User: The target is a putative thymidylate synthase from an unclassified Synechococcus.

Target sequence: MLQREITLHQRSEAETLLMDFTRAQMTRHYWGEFAGSLQDLGLSAGPQLVATVEGDAVRTRLWIQPHHGTEAYLAEVERWGGRLRMRHCRGERDGVGLVHEDSCPDGWQRIHLN

Starting antibody Fv: VH: QVQLVQSGAEVKKPGASVKLSCKASGYDFEPQAFNWVRQAPGQGLEWIGRILVLFGATSYAQKFQGRATLTADESTSTAYMELSSLRSEDTAVYFCARFTFSEGGEERDYWGQGTLVTVSS VL: DIQMTQSPSSLSASVGDRVTITCRASQSISESLNWYQQKPGKAPKLLIYAAPKLTSGVPSRFSGSGSGTDFTLTISSLQPEDFATYYCQQQSREPQTFGQGTKVEIK

Predicted complex (target, then binder):
């Protein structure tokens, strides 16, 4: 498989997981509390991705690292002022900086998934 | 039960470096992130930084940027904090901590026992 | 960075007293506010998270309130085991920051 095809497949899988995570977490929070793991959401990372969930009662984050390449991905769902807000980010896994309010880590790109 | 066990007390001279360890063990010992917090004698708590174990992503309070280095060894479930160019003001108890968020929305905190670092000439 | 200001820095109280500790953030942190209890020689212990939520196993005499910038920890009837130092902490943004602490002492 060509390098570009591997990268595109991993990106597609990562983006799908980001969208599924945010949808599932928003639904879970509507009925109660955020979930603490992909397993609790009925989700799993495919064999090409490594993923972890972290956060607290008011904010949940999914971090994704594909096995190949240098990219990484972030999804965040946060309760702010009584509303949920969310974002998806993509960037280089090296040099991840501070996680800012309502923005992606320094040097990362906000991505829009539909 | 999750436990965080830290390395023993250290005595250092100004200008030296120190490297502390924090080993996670017990149930749910798959650490997602390790936080480091210090407390100088008679003072409050001060966040140093954290490391996301997944790909070694670190974040530091500005005061420690350039002096603190956080690393982790996923295979041994151990986090490390190295602090360089030590000064007497760095004398403190250094804690490692992690937080988990369980199903049902309950937050839990896990703290190591603390490591005293004394910096004196 | 978000500065967290606790008040008072210390207080003396008797068993049975109602104790109130306040915490103010320099900018909104919504509900991302924790309260910790720390006894001498021990690590901090989480009492309250996400502003009002009580950690499992913490007595109901502890309560938290507030959102945005102003937060309160209340102990409705102080017990002997509650003499400790209390810290607020924001987790809204990195760097995470703590209040300077409130020492609750025996009168």
């Amino acid at each position: 498989m060509l390098q570009r095809e591997i990268t595109l497949h991993q990106r597609s899988e990562a983006e799908t997981l980001l969208m599924d995570f945010t949808r599932a977490q928003m639904t879970r929070h509507y009925w109660g509390e955020f979930a603490g793991s992909l397993q609790d959401l009925g989700l799993s990372a495919g064999p090409q991705l490594v993923a972890t969930v972290e956060g607290d009662a008011v904010r949940t984050r999914l971090w994704i690292q594909p096995h190949h390449g240098t990219e990484a991905y972030l999804a965040e769902v946060e309760r702010w002022g009584g509303r949920l807000r969310m974002r998806h980010c993509r960037g280089e896994r090296d040099g991840v900086g501070l996680v800012h309010e309502d923005s992606c880590p320094d040097g990362w790109q906000r991505i829009h998934l539909n | 039960q999750v436990q965080l066990v830290q390395s023993g007390a250290e005595v250092k001279k100004p200008g030296a470096s120190v490297k502390l360890s924090c080993k996670a063990s017990g149930y749910d010992f798959e650490p997602q992130a390790f936080n480091w917090v210090r407390q100088a004698p008679g003072q409050g708590l001060e966040w140093i930084g954290r490391i996301l174990v997944l790909f070694g992503a670190t974040s530091y309070a500005q005061k420690f940027q350039g002096r603190a280095t956080l690393t982790a060894d996923e295979s041994t479930s151990t986090a490390y904090m190295e602090l360089s160019s030590l000064r007497s003001e760095d004398t403190a108890v250094y804690f490692c901590a992690r937080f988990t968020f369980s199903e049902g929305g309950e937050e839990r905190d896990y703290w190591g026992q603390g490591t005293l670092v004394t910096v004196s000439s | 960075d978000i500065q967290m200001t606790q008040s008072p820095s210390s207080l003396s109280a008797s068993v049975g007293d109602r104790v109130t500790i306040t915490c103010r953030a320099s900018q909104s942190i919504s509900e991302s506010l924790n309260w910790y209890q720390q006894k001498p020689g021990k690590a901090p212990k989480l009492l309250i998270y996400a502003a009002p939520k009580l950690t499992s196993g913490v007595p109901s005499r502890f309560s938290g309130s507030g959102s945005g910038t102003d937060f309160t920890l209340t102990i409705s009837s102080l017990q002997p085991e509650d003499f400790a130092t209390y810290y607020c902490q924001q987790q809204s943004r990195e760097p995470q920051t703590f209040g300077q602490g409130t020492k609750v002492e025996i009168k």

Reply: All structures and binding changes here are computed predictions, not measurements.

User: Numbering runs sequentially along each chain, with H: and L: marking antibody residues and target residues unprefixed. True or false: H:p.Phe55Tyr + H:p.Phe101Tyr binds about as well as its parent, the starting design.

Reply: False; it is predicted to bind worse. H:Tyr55 keeps Trp63, Gln65 and Ala72, trades Val96 for Arg93, and hydrogen-bonds to the Ile64 backbone. H:Tyr101 exchanges packing against Phe34, Ala35, Asp56 and Ala57 for Gly55 alone, which may be the greater cost.

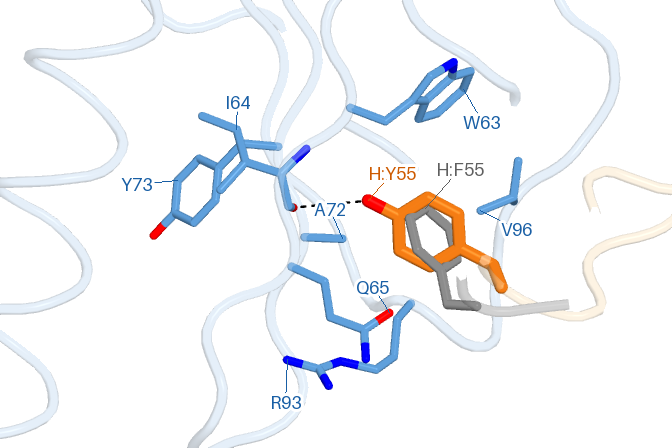
H:p.Phe55Tyr near target Trp63, Ile64 and Gln65, with the old side chain gray, the new orange and the target blue. Dashes in these pictures mark polar contacts in a single prediction; the text follows the consensus of the predictions, so the two can differ.

User: Is H:p.Glu107Lys + L:p.Ser28Arg likely to reinforce the interaction?

Reply: No, it likely undermines it. Lysine removes a like-charge pairing with Asp56, but also gives up the glutamate's packing there and its hydrogen bond to the Ala57 backbone. L:Arg28, like the serine, only grazes Trp80, and L:Ser30 loses its bond to the Gly81 backbone.

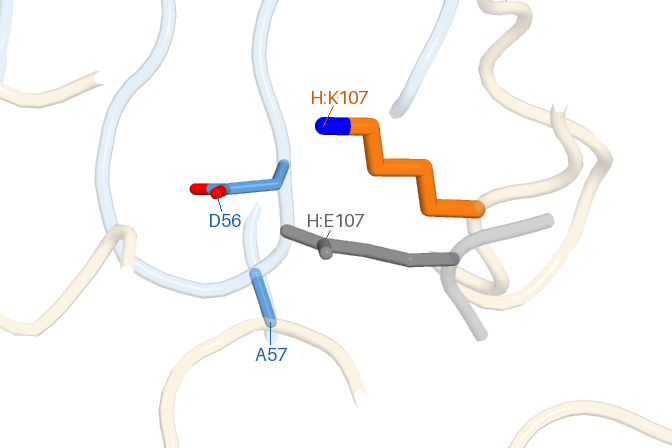
H:p.Glu107Lys beside target Asp56 and Ala57.

User: After H:p.Leu54Ala, how well does the antibody bind?

Reply: Probably about as well as before. Alanine gives up packing against Val50, Thr52, Trp63 and Gln65, while L:Glu94 gains contacts with Leu98 and Val99. The leucine seems dispensable in this parent.

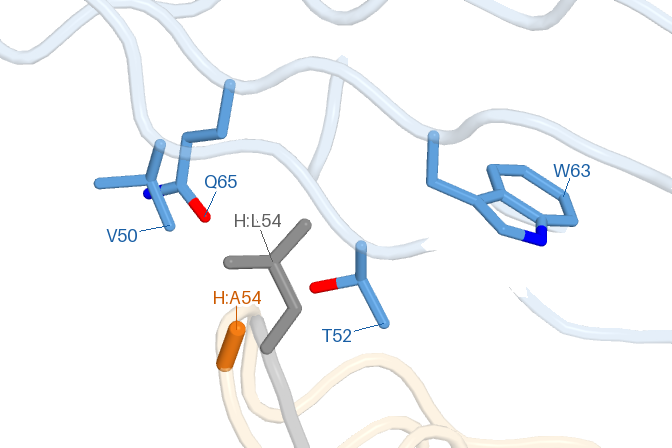
H:p.Leu54Ala with target Val50, Thr52, Trp63 and Gln65.

User: Does H:p.Arg50Phe bind less or more avidly than the parent?

Reply: Far less avidly, by prediction. The arginine only brushes Gly97 and Val99, and phenylalanine makes no stable contact. Neighboring H:Leu54 and H:Phe55 lose some packing, but similar losses are tolerated with H:Ala54, so the contacts leave the size of the drop unexplained.

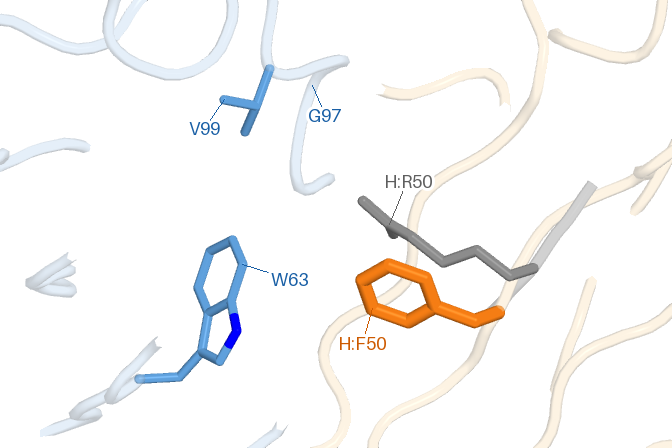
H:p.Arg50Phe near target Gly97 and Val99.

User: Where does L:p.Glu94Trp stand relative to the parent?

Reply: Level with it in predicted binding. Tryptophan replaces a hydrogen bond to the Val99 backbone with packing on Arg61, Val99, His100 and Glu101, and its own backbone bonds to Glu101. Heavy-chain packing on Trp63 and Val96 thins, perhaps offsetting the gain.

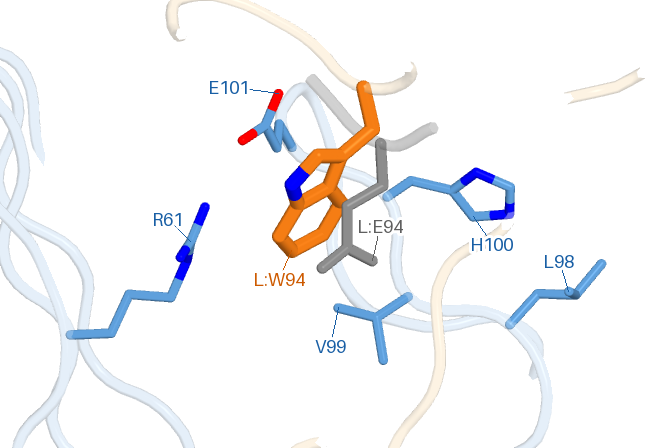
L:p.Glu94Trp with target Arg61, Val99, His100 and Glu101.

User: Tag H:p.Gln32Asn + H:p.Ser59Leu as better, worse or tie.

Reply: A predicted tie. H:32 stays at the fringe near Thr52. H:Leu59 makes a hydrophobic contact with Leu98, which serine scarcely reaches, but packing on Trp63 and Val96 again recedes.

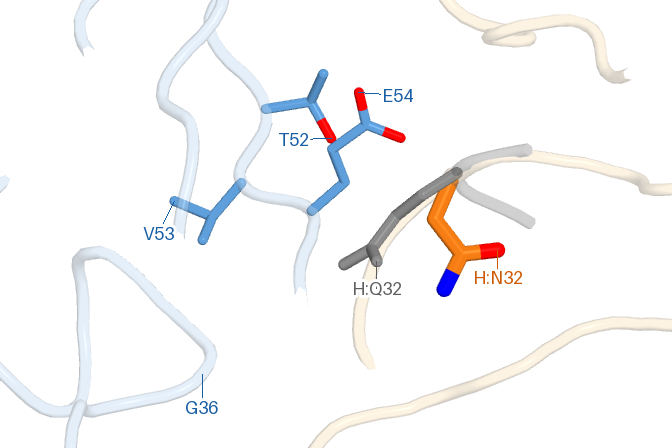
H:p.Gln32Asn near target Thr52, Val53 and Glu54.

User: True or false: H:p.Phe55Ile + L:p.Arg93Lys and the parent bind about equally.

Reply: True, as modelled. H:Ile55 holds Trp63 and Gln65 but releases Ala72 and Val96, suggesting that an aromatic ring is optional here. L:Lys93 rests against His100 and Glu101 without arginine's salt bridge to Glu101.

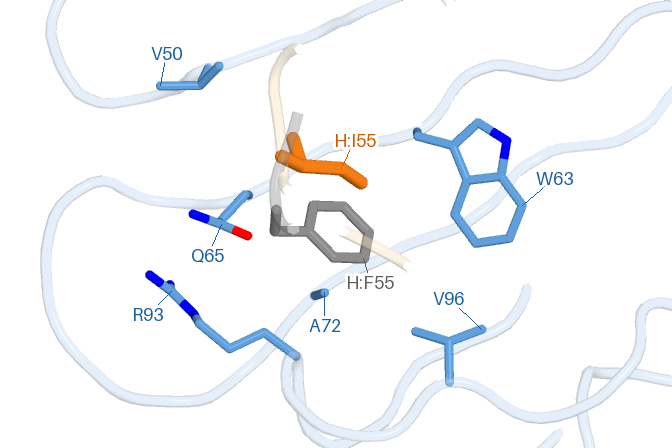
H:p.Phe55Ile with target Trp63, Gln65, Ala72 and Val96.

User: Is H:p.Gly105Gln likely to strengthen the interaction?

Reply: No, it likely leaves it as is. Glycine lies at the edge, near Glu33 and Ala57, and glutamine finds no lasting partner. The starting design remains the parent.

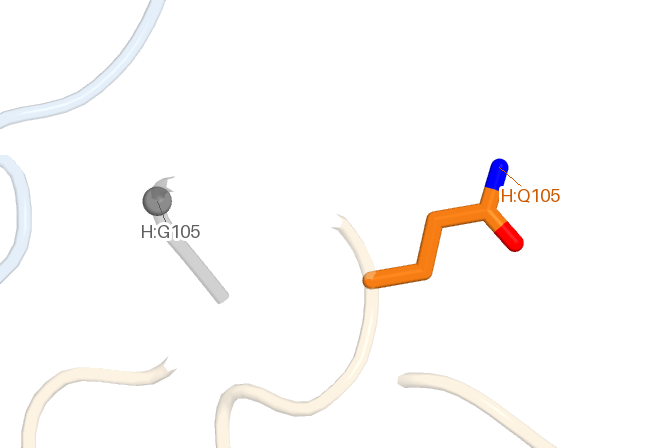
H:p.Gly105Gln, with the old binder laid onto the new pose and no target residue close enough to draw.

User: How well does the antibody bind after H:p.Ala57Leu + L:p.Gln91Thr?

Reply: Probably better than before, and this variant becomes the parent. H:Leu57 keeps Val96 and reaches Trp63, while H:Phe55 gains Val50, Ala51 and Thr52. L:Thr91 preserves the bond from its backbone to Arg59. Added hydrophobic packing is a plausible cause, though neither edit appears alone.

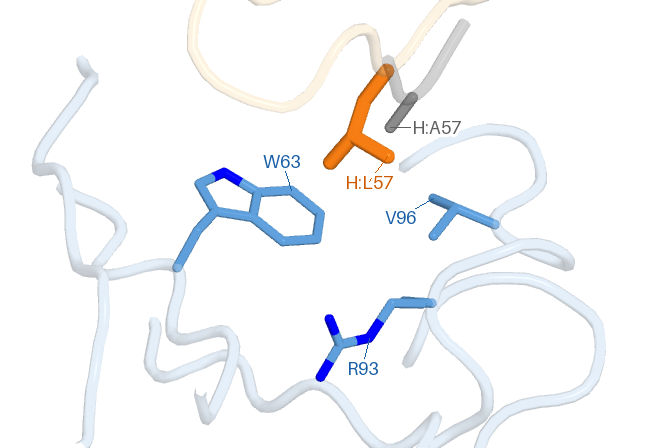
H:p.Ala57Leu with target Trp63 and Val96.

User: Does H:p.Leu54Thr + L:p.Ser30Ile bind less or more avidly than this parent?

Reply: Less avidly, the model predicts. H:Thr54 loosens the contact with Val50. L:Ile30 still lies against Trp80 but, having no hydroxyl, loses the hydrogen bond to the Gly81 backbone. Since alanine is tolerated at H:54 in the earlier parent, that bond may be the larger loss.

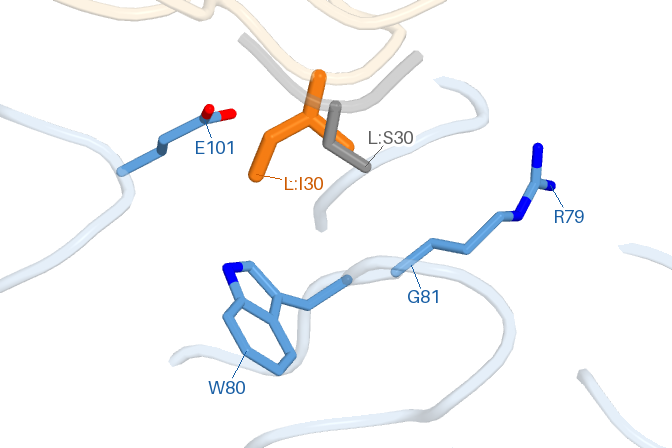
L:p.Ser30Ile beside target Trp80 and Gly81.

User: Where does L:p.Arg93Ser stand against the parent?

Reply: Ahead in predicted binding, so it is carried forward. In this parent, arginine hydrogen-bonds to His100 and leans on Glu101. Serine packs against both and bonds to the Glu101 backbone, while the L:Glu94 backbone gains a bond to His100. A short polar side chain may let the two loops fit more closely.

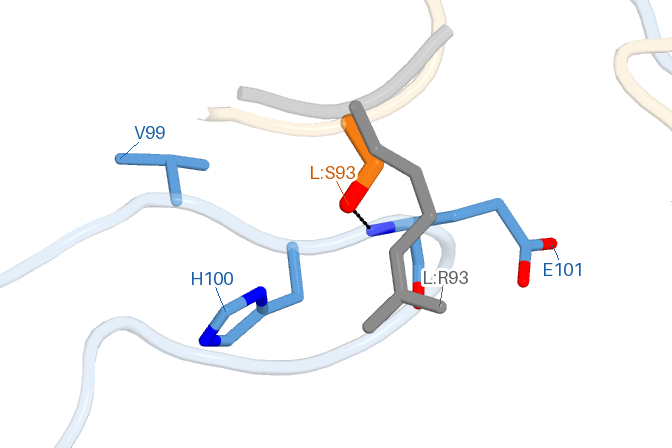
L:p.Arg93Ser with target Val99, His100 and Glu101.

User: Better, worse or tie for L:p.Glu31Gln + L:p.Thr91Trp?

Reply: Predicted to be far worse. Neutral L:Gln31 forfeits the salt bridge to Arg79. L:Trp91 keeps its backbone bond and adds packing on Asp56, Val58 and Arg59, but L:Ser32 loses its bond to Arg59. The missing charge, the added bulk or both could be responsible.

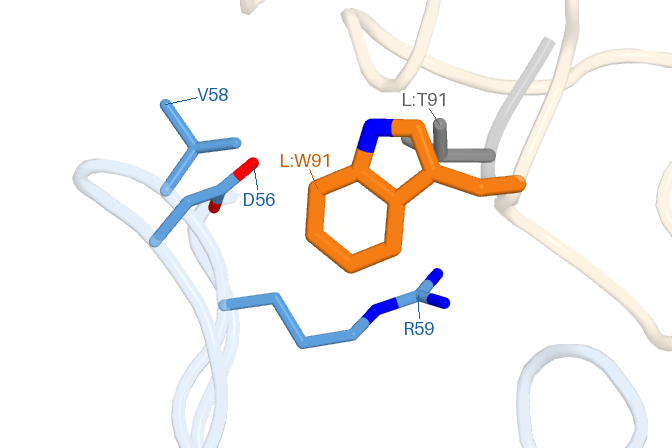
L:p.Thr91Trp with target Asp56, Val58 and Arg59.

User: True or false: H:p.Phe55Leu + L:p.Ser32Tyr binds about as well as the parent.

Reply: False; it is predicted to bind better and becomes the parent. H:Leu55 keeps Trp63 and Gln65, trades Val50 and Ile64 for Ala72 and Trp108, and pairs backbones with Asp94. L:Tyr32 replaces serine's bond to Arg59 with ring packing on Val58, Arg59, Arg79 and Trp80, plus hydrogen bonds to the Val58 and Arg79 backbones. Either edit, or both, may drive the gain.

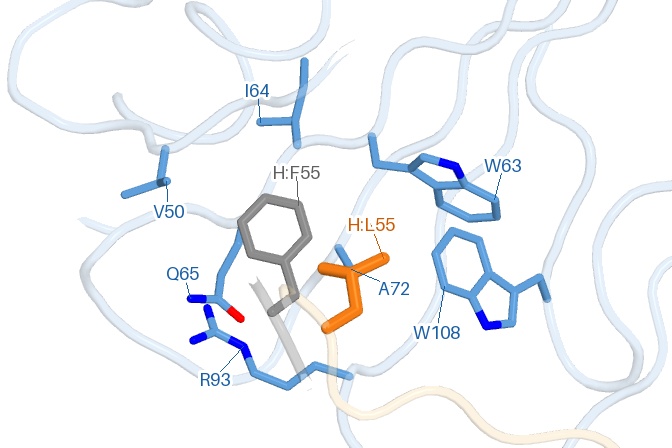
H:p.Phe55Leu with target Trp63, Gln65, Ala72 and Trp108.

User: Is H:p.Leu55Asn + H:p.Ser102Arg likely to reinforce the interaction?

Reply: No, it likely weakens it greatly. H:Asn55 retains only Gln65, and neighboring H:Thr58 loses its bonds to Gly95. H:Arg102 keeps the backbone pairing with Gly55 and adds a salt bridge to Glu33, apparently too little to offset a polar amide at a largely hydrophobic patch.

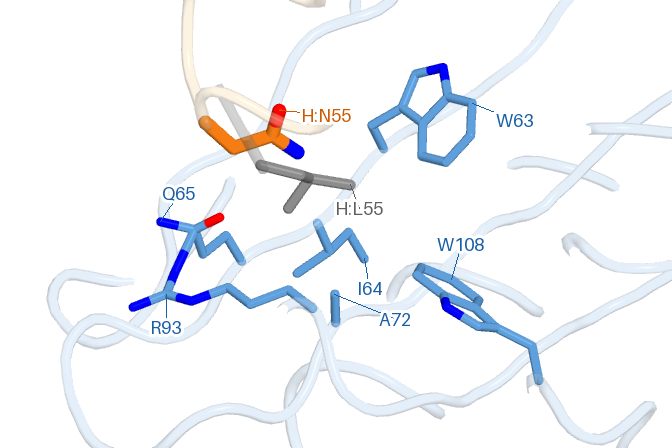
H:p.Leu55Asn near target Trp63, Gln65, Ala72 and Trp108.

User: Which design is best overall?

Reply: The one carrying H:p.Phe55Leu + H:p.Ala57Leu + L:p.Ser32Tyr + L:p.Gln91Thr + L:p.Arg93Ser. It is predicted to bind far better than the start, with a confidently modelled interface.

Final sequence: VH: QVQLVQSGAEVKKPGASVKLSCKASGYDFEPQAFNWVRQAPGQGLEWIGRILVLLGLTSYAQKFQGRATLTADESTSTAYMELSSLRSEDTAVYFCARFTFSEGGEERDYWGQGTLVTVSS VL: DIQMTQSPSSLSASVGDRVTITCRASQSISEYLNWYQQKPGKAPKLLIYAAPKLTSGVPSRFSGSGSGTDFTLTISSLQPEDFATYYCQQTSSEPQTFGQGTKVEIK

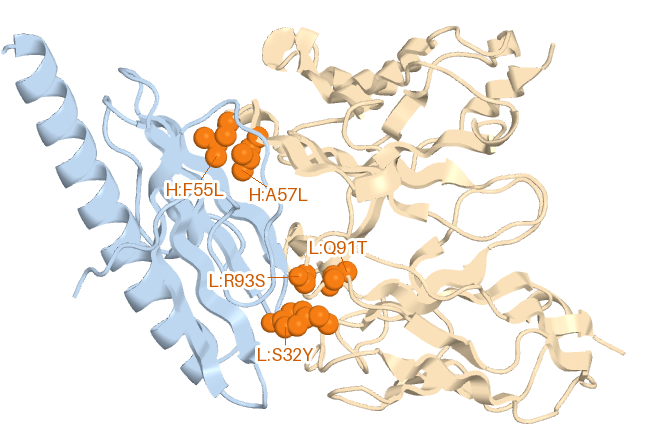
The final complex, with the target pale blue, the antibody pale orange and the changed side chains as orange spheres.

User: What does this target want from a binder?

Reply: The predictions favor hydrophobic side chains around Trp63, with leucines at H:55 and H:57 in the best design. Near Arg79 and Trp80, they favor serine at L:30 for hydrogen bonding, glutamate at L:31 for the salt bridge and tyrosine at L:32 for both packing and backbone bonds. These preferences come from paired edits, so individual credit is uncertain.

Single edits support a small polar serine at L:93, beside His100 and Glu101, and keeping arginine at H:50, which finally bonds to the Gly97 backbone. H:Phe101 and H:Glu107 also seem worth keeping.

The predictions argue against phenylalanine at H:50 and, more tentatively, asparagine at H:55, tryptophan at L:91 and removing the charge at L:31. Added bulk at H:105 or L:94 brings no predicted gain.